The binder covers a largely hydrophobic patch of strands and loops, edged by an arginine-rich helix, on a nuclear transport factor 2 family protein from Pseudomonadota. The structures and effects on binding here are a prediction model's presumably reasonable guesses, and none is measured.

Target: MMKQASLQDWFEINGLFIRYATMLDHCDVEGVVGCFSASAFIESPVLGRFEGHAGIRDFAERTERVTRERKAQFRHVVSNVTAEVDGDKAKARCYLLDFYTCDGETELLSPGEYVCDLTRVGGQWLFDSRIVIMDKSFDVHM

Starting binder: RRFSAEELERIREAYYQAEDLAENEDEMTDEDREAFDNNFDILEGFMSEFRGDDDDDDDSSSRSRRERFLNILVFFLAFF

Predicted complex (target, then binder):
């Protein structure tokens, strides 16, 4: 049964979100990949699902390329982390503010939330899935 | 505005095709340039509708197709 995270689990899960955001903003591609379990995915509502370490690396490399070639800087600010834990599984979410600075101008791209399933592997919390929920969204009509 | 699953698939396809073409910019044929421009128009239309902007800044005529694609990529990275 999922219960509110202990102080220790919350501290470690909050650290995972921070580590991910920091590694991504600093273009540490393998650091980003290391935040995810081997079978993890992230999902774009438009571009589809990026699966496994190969998919996560692919995403992180795109961010690095933009950063380098545009001489830009992303800042993924994460906050308001909440988590529920059952053994080596957890559900967590945080607020996301994604800032982008390029050519002397800074833009808030799309505020939202990360919604995640986590798994503990070898004593370390990792993302098992991560979905972004954007405050500004579009409707999909089937 | 509402997007059908078919429209989103068109946008996804346009993204990956434009990306592949932009990565090989130095080797583009005239056919490749036309393909890029058609796909990029789809992507600009989507970005404009999502943001609610009237227009993209579309007369950066001095910018290469690769540079224009990188600007679109920033928008798509916001979905992660």
């Amino acid at each position: 049964m999922m219960k509110q995270a202990s102080l220790q689990d919350w501290f470690e899960i909050n650290g995972l979100f921070i580590r991910y955001a920091t590694m991504l903003d600093h273009c540490d591609v393998e650091g980003v990949v290391g935040c995810f379990s081997a079978s993890a995915f992230i999902e774009s509502p438009v571009l589809g699902r990026f699966e496994g370490h190969a998919g996560i690396r692919d995403f992180a490399e795109r961010t690095e390329r933009v950063t380098r070639e545009r001489k830009a800087q992303f800042r993924h600010v994460v906050s308001n982390v909440t988590a529920e834990v059952d053994g080596d599984k957890a559900k967590a979410r945080c607020y996301l503010l994604d800032f982008y600075t390029c050519d002397g101008e800074t833009e808030l791209l799309s505020p939202g939330e990360y919604v995640c399933d986590l798994t503990r592997v070898g004593g370390q919390w990792l993302f098992d899935s991560r979905i972004v929920i954007m405050d500004k969204s579009f409707d999909v009509h089937m | 505005r509402r997007f059908s699953a078919e429209e989103l698939e068109r946008i996804r396809e346009a993204y990956y095709q434009a990306e592949d073409l932009a990565e090989n910019e130095d080797e583009m044929t005239d056919e490749d340039r036309e393909a890029f421009d058609n796909n990029f128009d789809i992507l600009e239309g989507f970005m404009s509708e999502f943001r609610g902007d009237d227009d993209d800044d579309d007369d950066s005529s001095s910018r290469s197709r690769r540079e224009r694609f990188l600007n679109i990529l920033v928008f798509f990275l916001a979905f992660f």

The 80-residue minibinder lays its third helix and C-terminus against target F59, V66, Y100 and L109. Its first helix meets target L47, R62 and R65, while its second helix and N-terminus flank the target loop around F138. Each mutant is built on the baseline, the best design so far, and changed positions are always the binder's.

Mutant 1 changes L to Q at position 70 and V to A at position 74. Both are predicted to be tolerated, and the baseline stays. In the third helix, Q70 keeps target E69 and R70 but loses R65, while A74 keeps target Y100 and trades L109 for F74.

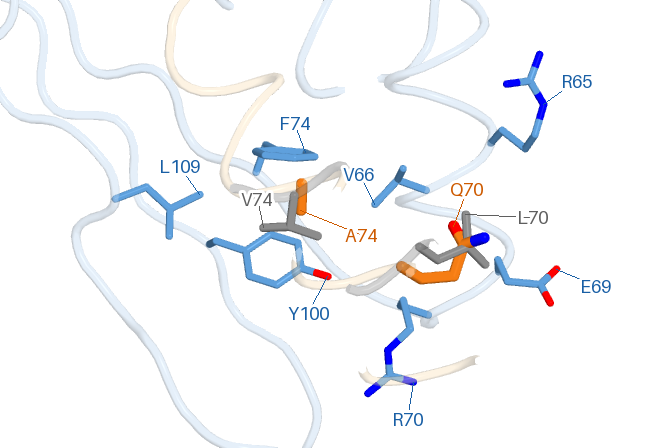
V to A at position 74 and L to Q at position 70 near target R70 and Y100, with old side chains gray, new ones orange and target residues blue. In every panel, a dashed line is a polar contact in that particular model; the discussion ignores those that don't recur across predictions.

Mutant 2 combines F to Y at position 50 with F to V at position 80. Predicted affinity rises, making this the baseline. Y50, in the second helix, holds target K136 and F138 but leaves M134. The terminal valine retains target L47, F50, F59 and a backbone hydrogen bond to R130, giving up I42, S44 and Y114. These losses don't explain the gain, and neither change can be credited alone.

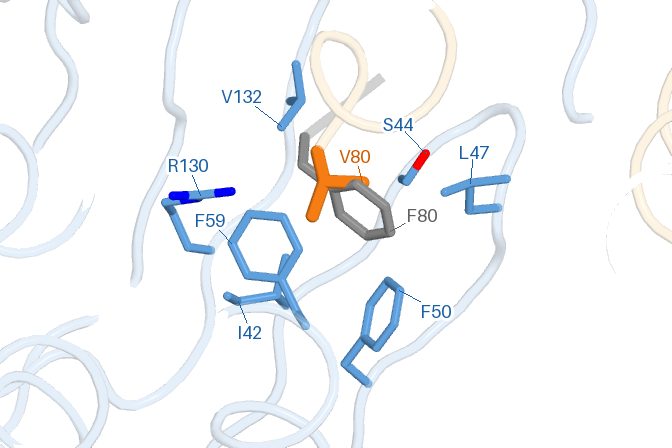
F to V at position 80, among target L47, F50, F59 and R130.

Mutant 3, R to D at position 1 and E to D at position 67, leaves predicted affinity about level and is not kept. R1 only grazes target S137, and neither E67 nor the new aspartates engage the target consistently.

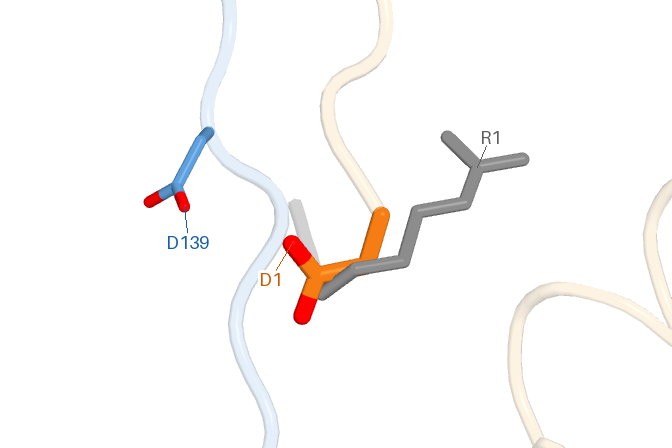
R to D at position 1, with target D139.

Mutant 4 has E to D at position 19 and V to A at position 80. The prediction is a tie, so the baseline stands. D19 preserves the salt bridge to target R62 and adds R65. A80 loses target L47 and F50 but keeps F59 and the backbone bond to R130, suggesting the terminus needs little bulk.

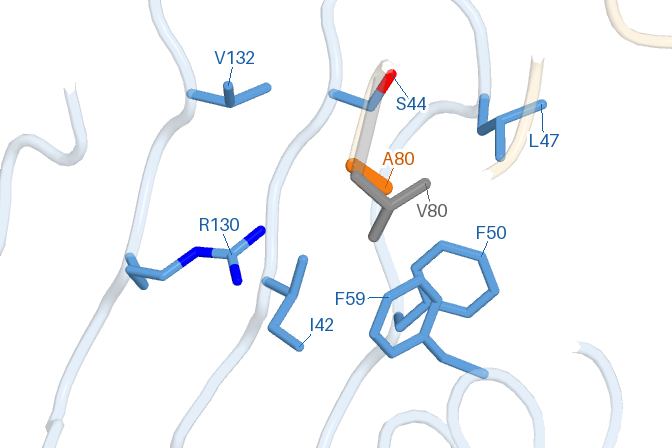
V to A at position 80, beside target F59 and R130.

Mutant 5, I to W at position 11 and N to Y at position 71, comes out behind in the prediction and is dropped. W11 loses isoleucine's faint contact with target V46. Y71 rests against target R70 where asparagine made a hydrogen bond, a plausible cost, though the tryptophan may contribute.

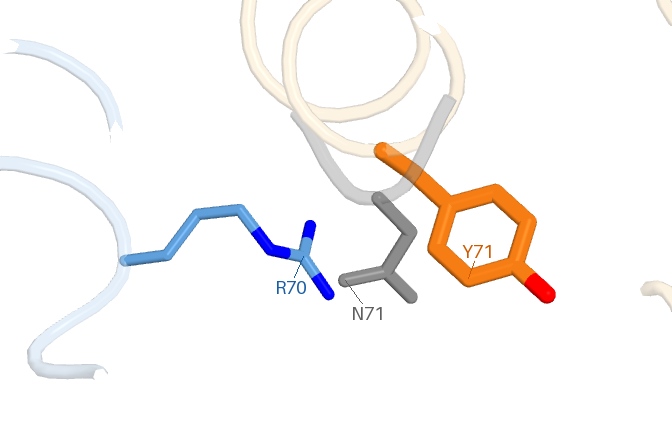
N to Y at position 71, next to target R70.

Mutant 6 changes F to D at position 46 and Y to K at position 50. It is predicted to weaken binding greatly and is discarded. D46 loses a light touch on target F138, and K50 merely brushes target S137 and F138, without tyrosine's packing or backbone bond to K136. Charged residues probably cover this phenylalanine poorly.

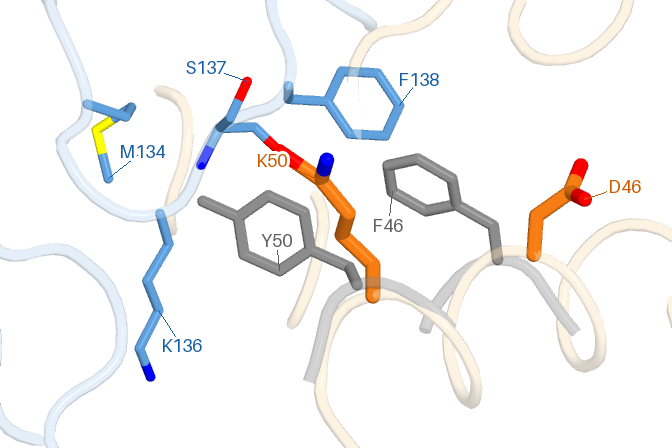
Y to K at position 50 and F to D at position 46, near target K136 and F138.

Mutant 7 carries A to R at position 5 and R to K at position 63. Little change in affinity is expected, and neither is adopted. Where alanine only skims target H141, R5 makes a backbone hydrogen bond to it and reaches M142, to no evident benefit. Loop position 63 has no lasting partner either way.

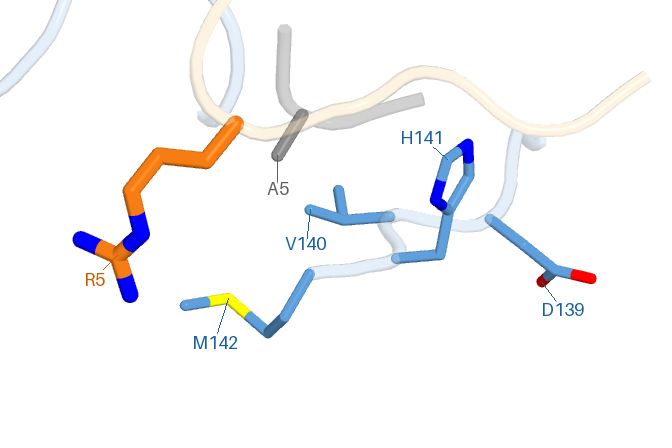
A to R at position 5, alongside target H141 and M142.

Mutant 8, Y to H at position 15 and E to A at position 67, is predicted to be tolerated without displacing the baseline. Histidine preserves the ring contact with target L47 and adds a hydrogen bond to R62. Position 67 stays unengaged.

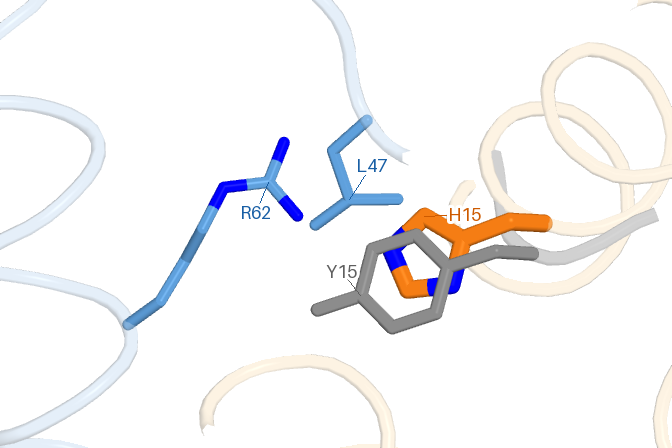
Y to H at position 15, with target L47 and R62.

Mutant 9 pairs N to D at position 71 with A to S at position 78. This is expected to enhance affinity and becomes the baseline. D71 turns the hydrogen bond with target R70 into a salt bridge and also bonds to target Y100, while binder E67 gains its own bridge to R70. S78 touches target L109 as alanine did. Charge pairing is the likelier explanation, but the changes are not tested separately.

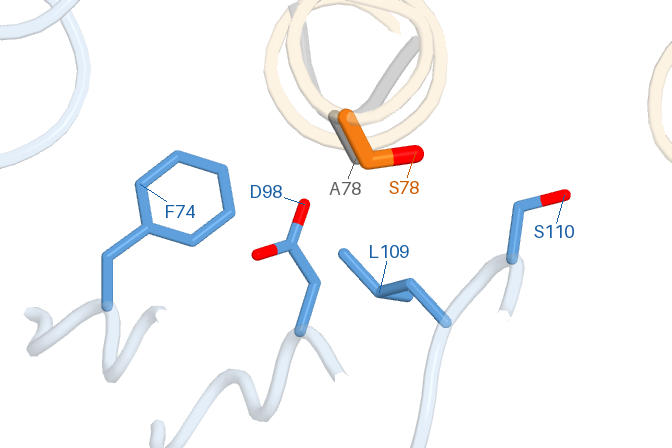
A to S at position 78, near target L109 and S110.

Mutant 10 changes R to Q at position 12 and L to F at position 70. Predicted affinity holds steady, as does the baseline. Q12 retains target V46 and L47 but loses P45 and G48. F70 adds target R65 to leucine's V66, E69 and R70, so gains and losses may cancel.

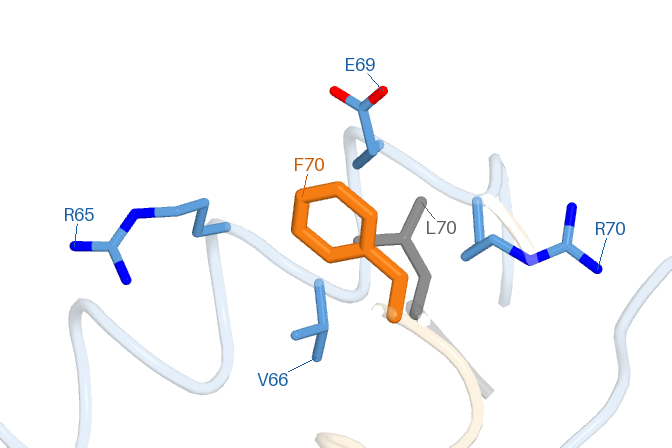
L to F at position 70, against target R65, V66, E69 and R70.

Mutant 11, F to L at position 3 and S to F at position 78, comes out even in the prediction and is set aside. L3 maintains contact with target F138 and the backbone pairing with D139. F78 extends beyond target L109 to D98, Y100 and E107, but binder E67 loses its salt bridge, possibly offsetting that.

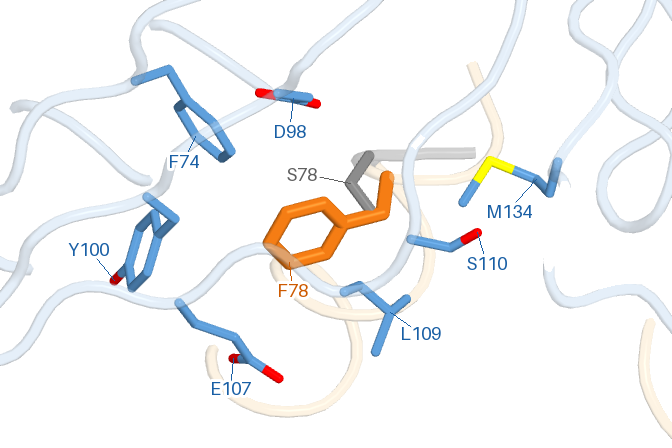
S to F at position 78, among target D98, Y100, E107 and L109.

Mutant 12 has L to Y at position 70 and F to L at position 76. The pair is predicted to be neutral and is not carried forward. Y70 meets the same target residues as leucine. L76 only just reaches target V46 and L47, where phenylalanine sat firmly.

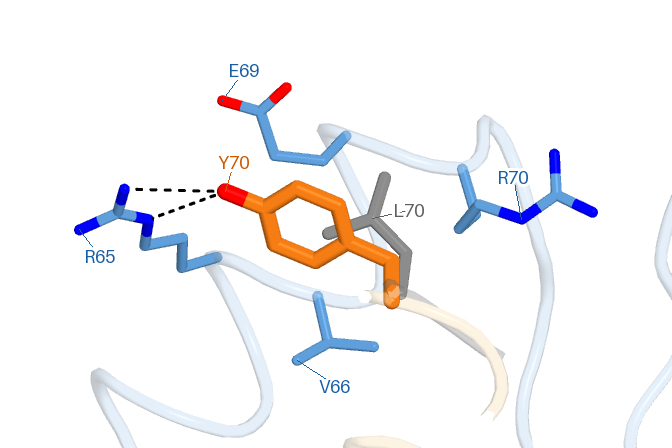
L to Y at position 70, beside target V66, E69 and R70.

Mutant 13 changes R to S at position 66 and L to K at position 77. Predicted affinity falls sharply, and the baseline stays. S66 forfeits the salt bridge to target E69. K77 keeps leucine's neighbors, target F59, R62, T63 and V66, but puts a positive charge among nonpolar groups and beside an arginine. Either effect could be costly.

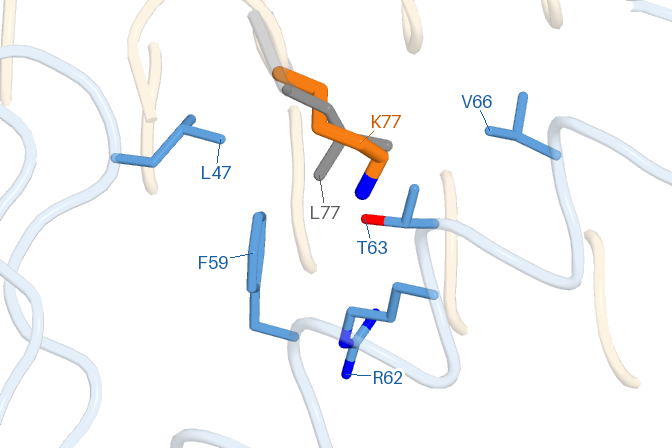
L to K at position 77, among target F59, R62, T63 and V66.

Mutant 14, F to L at position 76 and S to M at position 78, is expected to reduce affinity and is dropped. L76 loses target V46, while M78 reaches past target L109 to S110 and M134. Since L76 is tolerated in mutant 12, methionine or the combination may be responsible. Size alone is no explanation, as F78 is tolerated too.

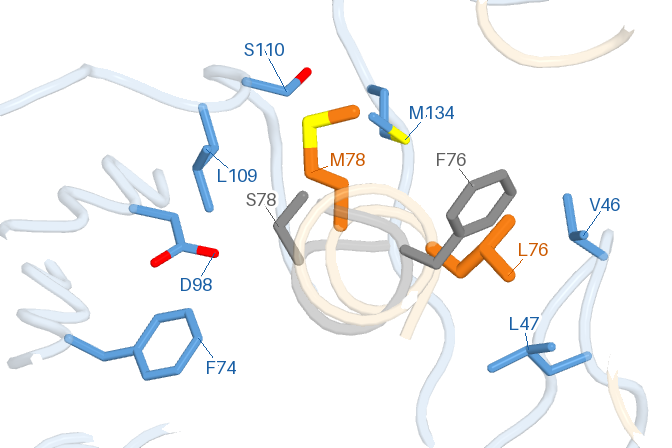
S to M at position 78 and F to L at position 76, near target V46, L47 and L109.

Mutant 15 combines F to V at position 76 with F to Y at position 79. It is predicted to be very damaging and is not kept. V76 still touches target V46 and L47, and Y79 trades target S110 for P45 while keeping its backbone bond to S44. The contacts hardly explain such a drop. Valine's poor helix propensity or a buried hydroxyl might.

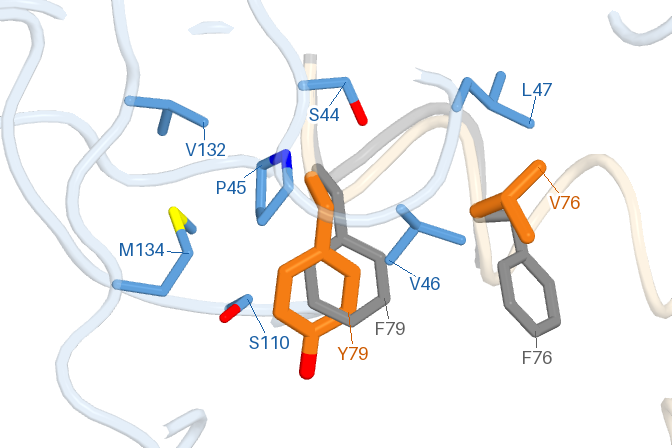
F to Y at position 79 and F to V at position 76, by target S44, V46, L47 and M134.

Mutant 16, Y to G at position 15 and E to D at position 67, comes out far behind in the prediction. Glycine abandons target L47 and may loosen the first helix, where binder Y16 loses its hydrogen bond to that leucine's backbone. D67 keeps the bridge to target R70 and is tolerated in mutant 3, so glycine is the likelier cause.

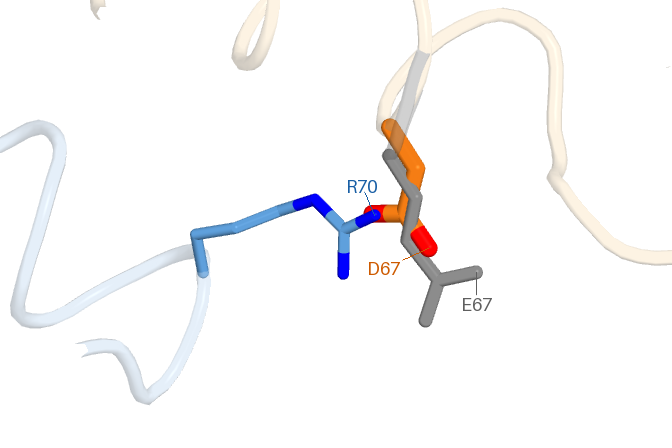
E to D at position 67, with target R70.

The best design overall is mutant 9, predicted to bind more strongly than the start. It carries F to Y at position 50, N to D at position 71, A to S at position 78 and F to V at position 80.

Final binder: RRFSAEELERIREAYYQAEDLAENEDEMTDEDREAFDNNFDILEGFMSEYRGDDDDDDDSSSRSRRERFLDILVFFLSFV

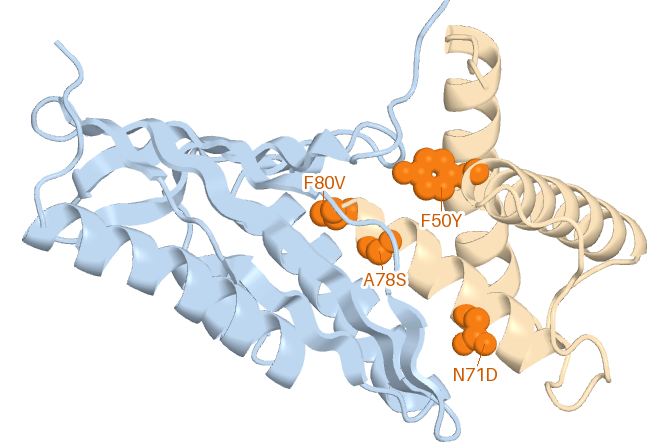
The final complex, with the target pale blue, the binder pale orange and side chains that differ from the start as orange spheres.

Against this target, the predictions favor a hydrophobic center, with binder L77 against target F59 and V66, and binder F76 and F79 around target V46. They favor a ring at position 15 over target L47, and aromatics at 46 and 50 beside target F138. Along the target's charged helix, they favor acids at binder 19 and 71, facing R62 and R70, and perhaps arginine at 66, facing E69. A small nonpolar residue suffices at 80, and position 70 accepts varied side chains.

Because the changes come in pairs, the warnings are inferences: avoid charge at 46, 50 and 77, glycine at 15, bulky aromatics at 11 and 71 together, and V76 with Y79 or L76 with M78. Extra contacts alone do not reliably raise predicted affinity.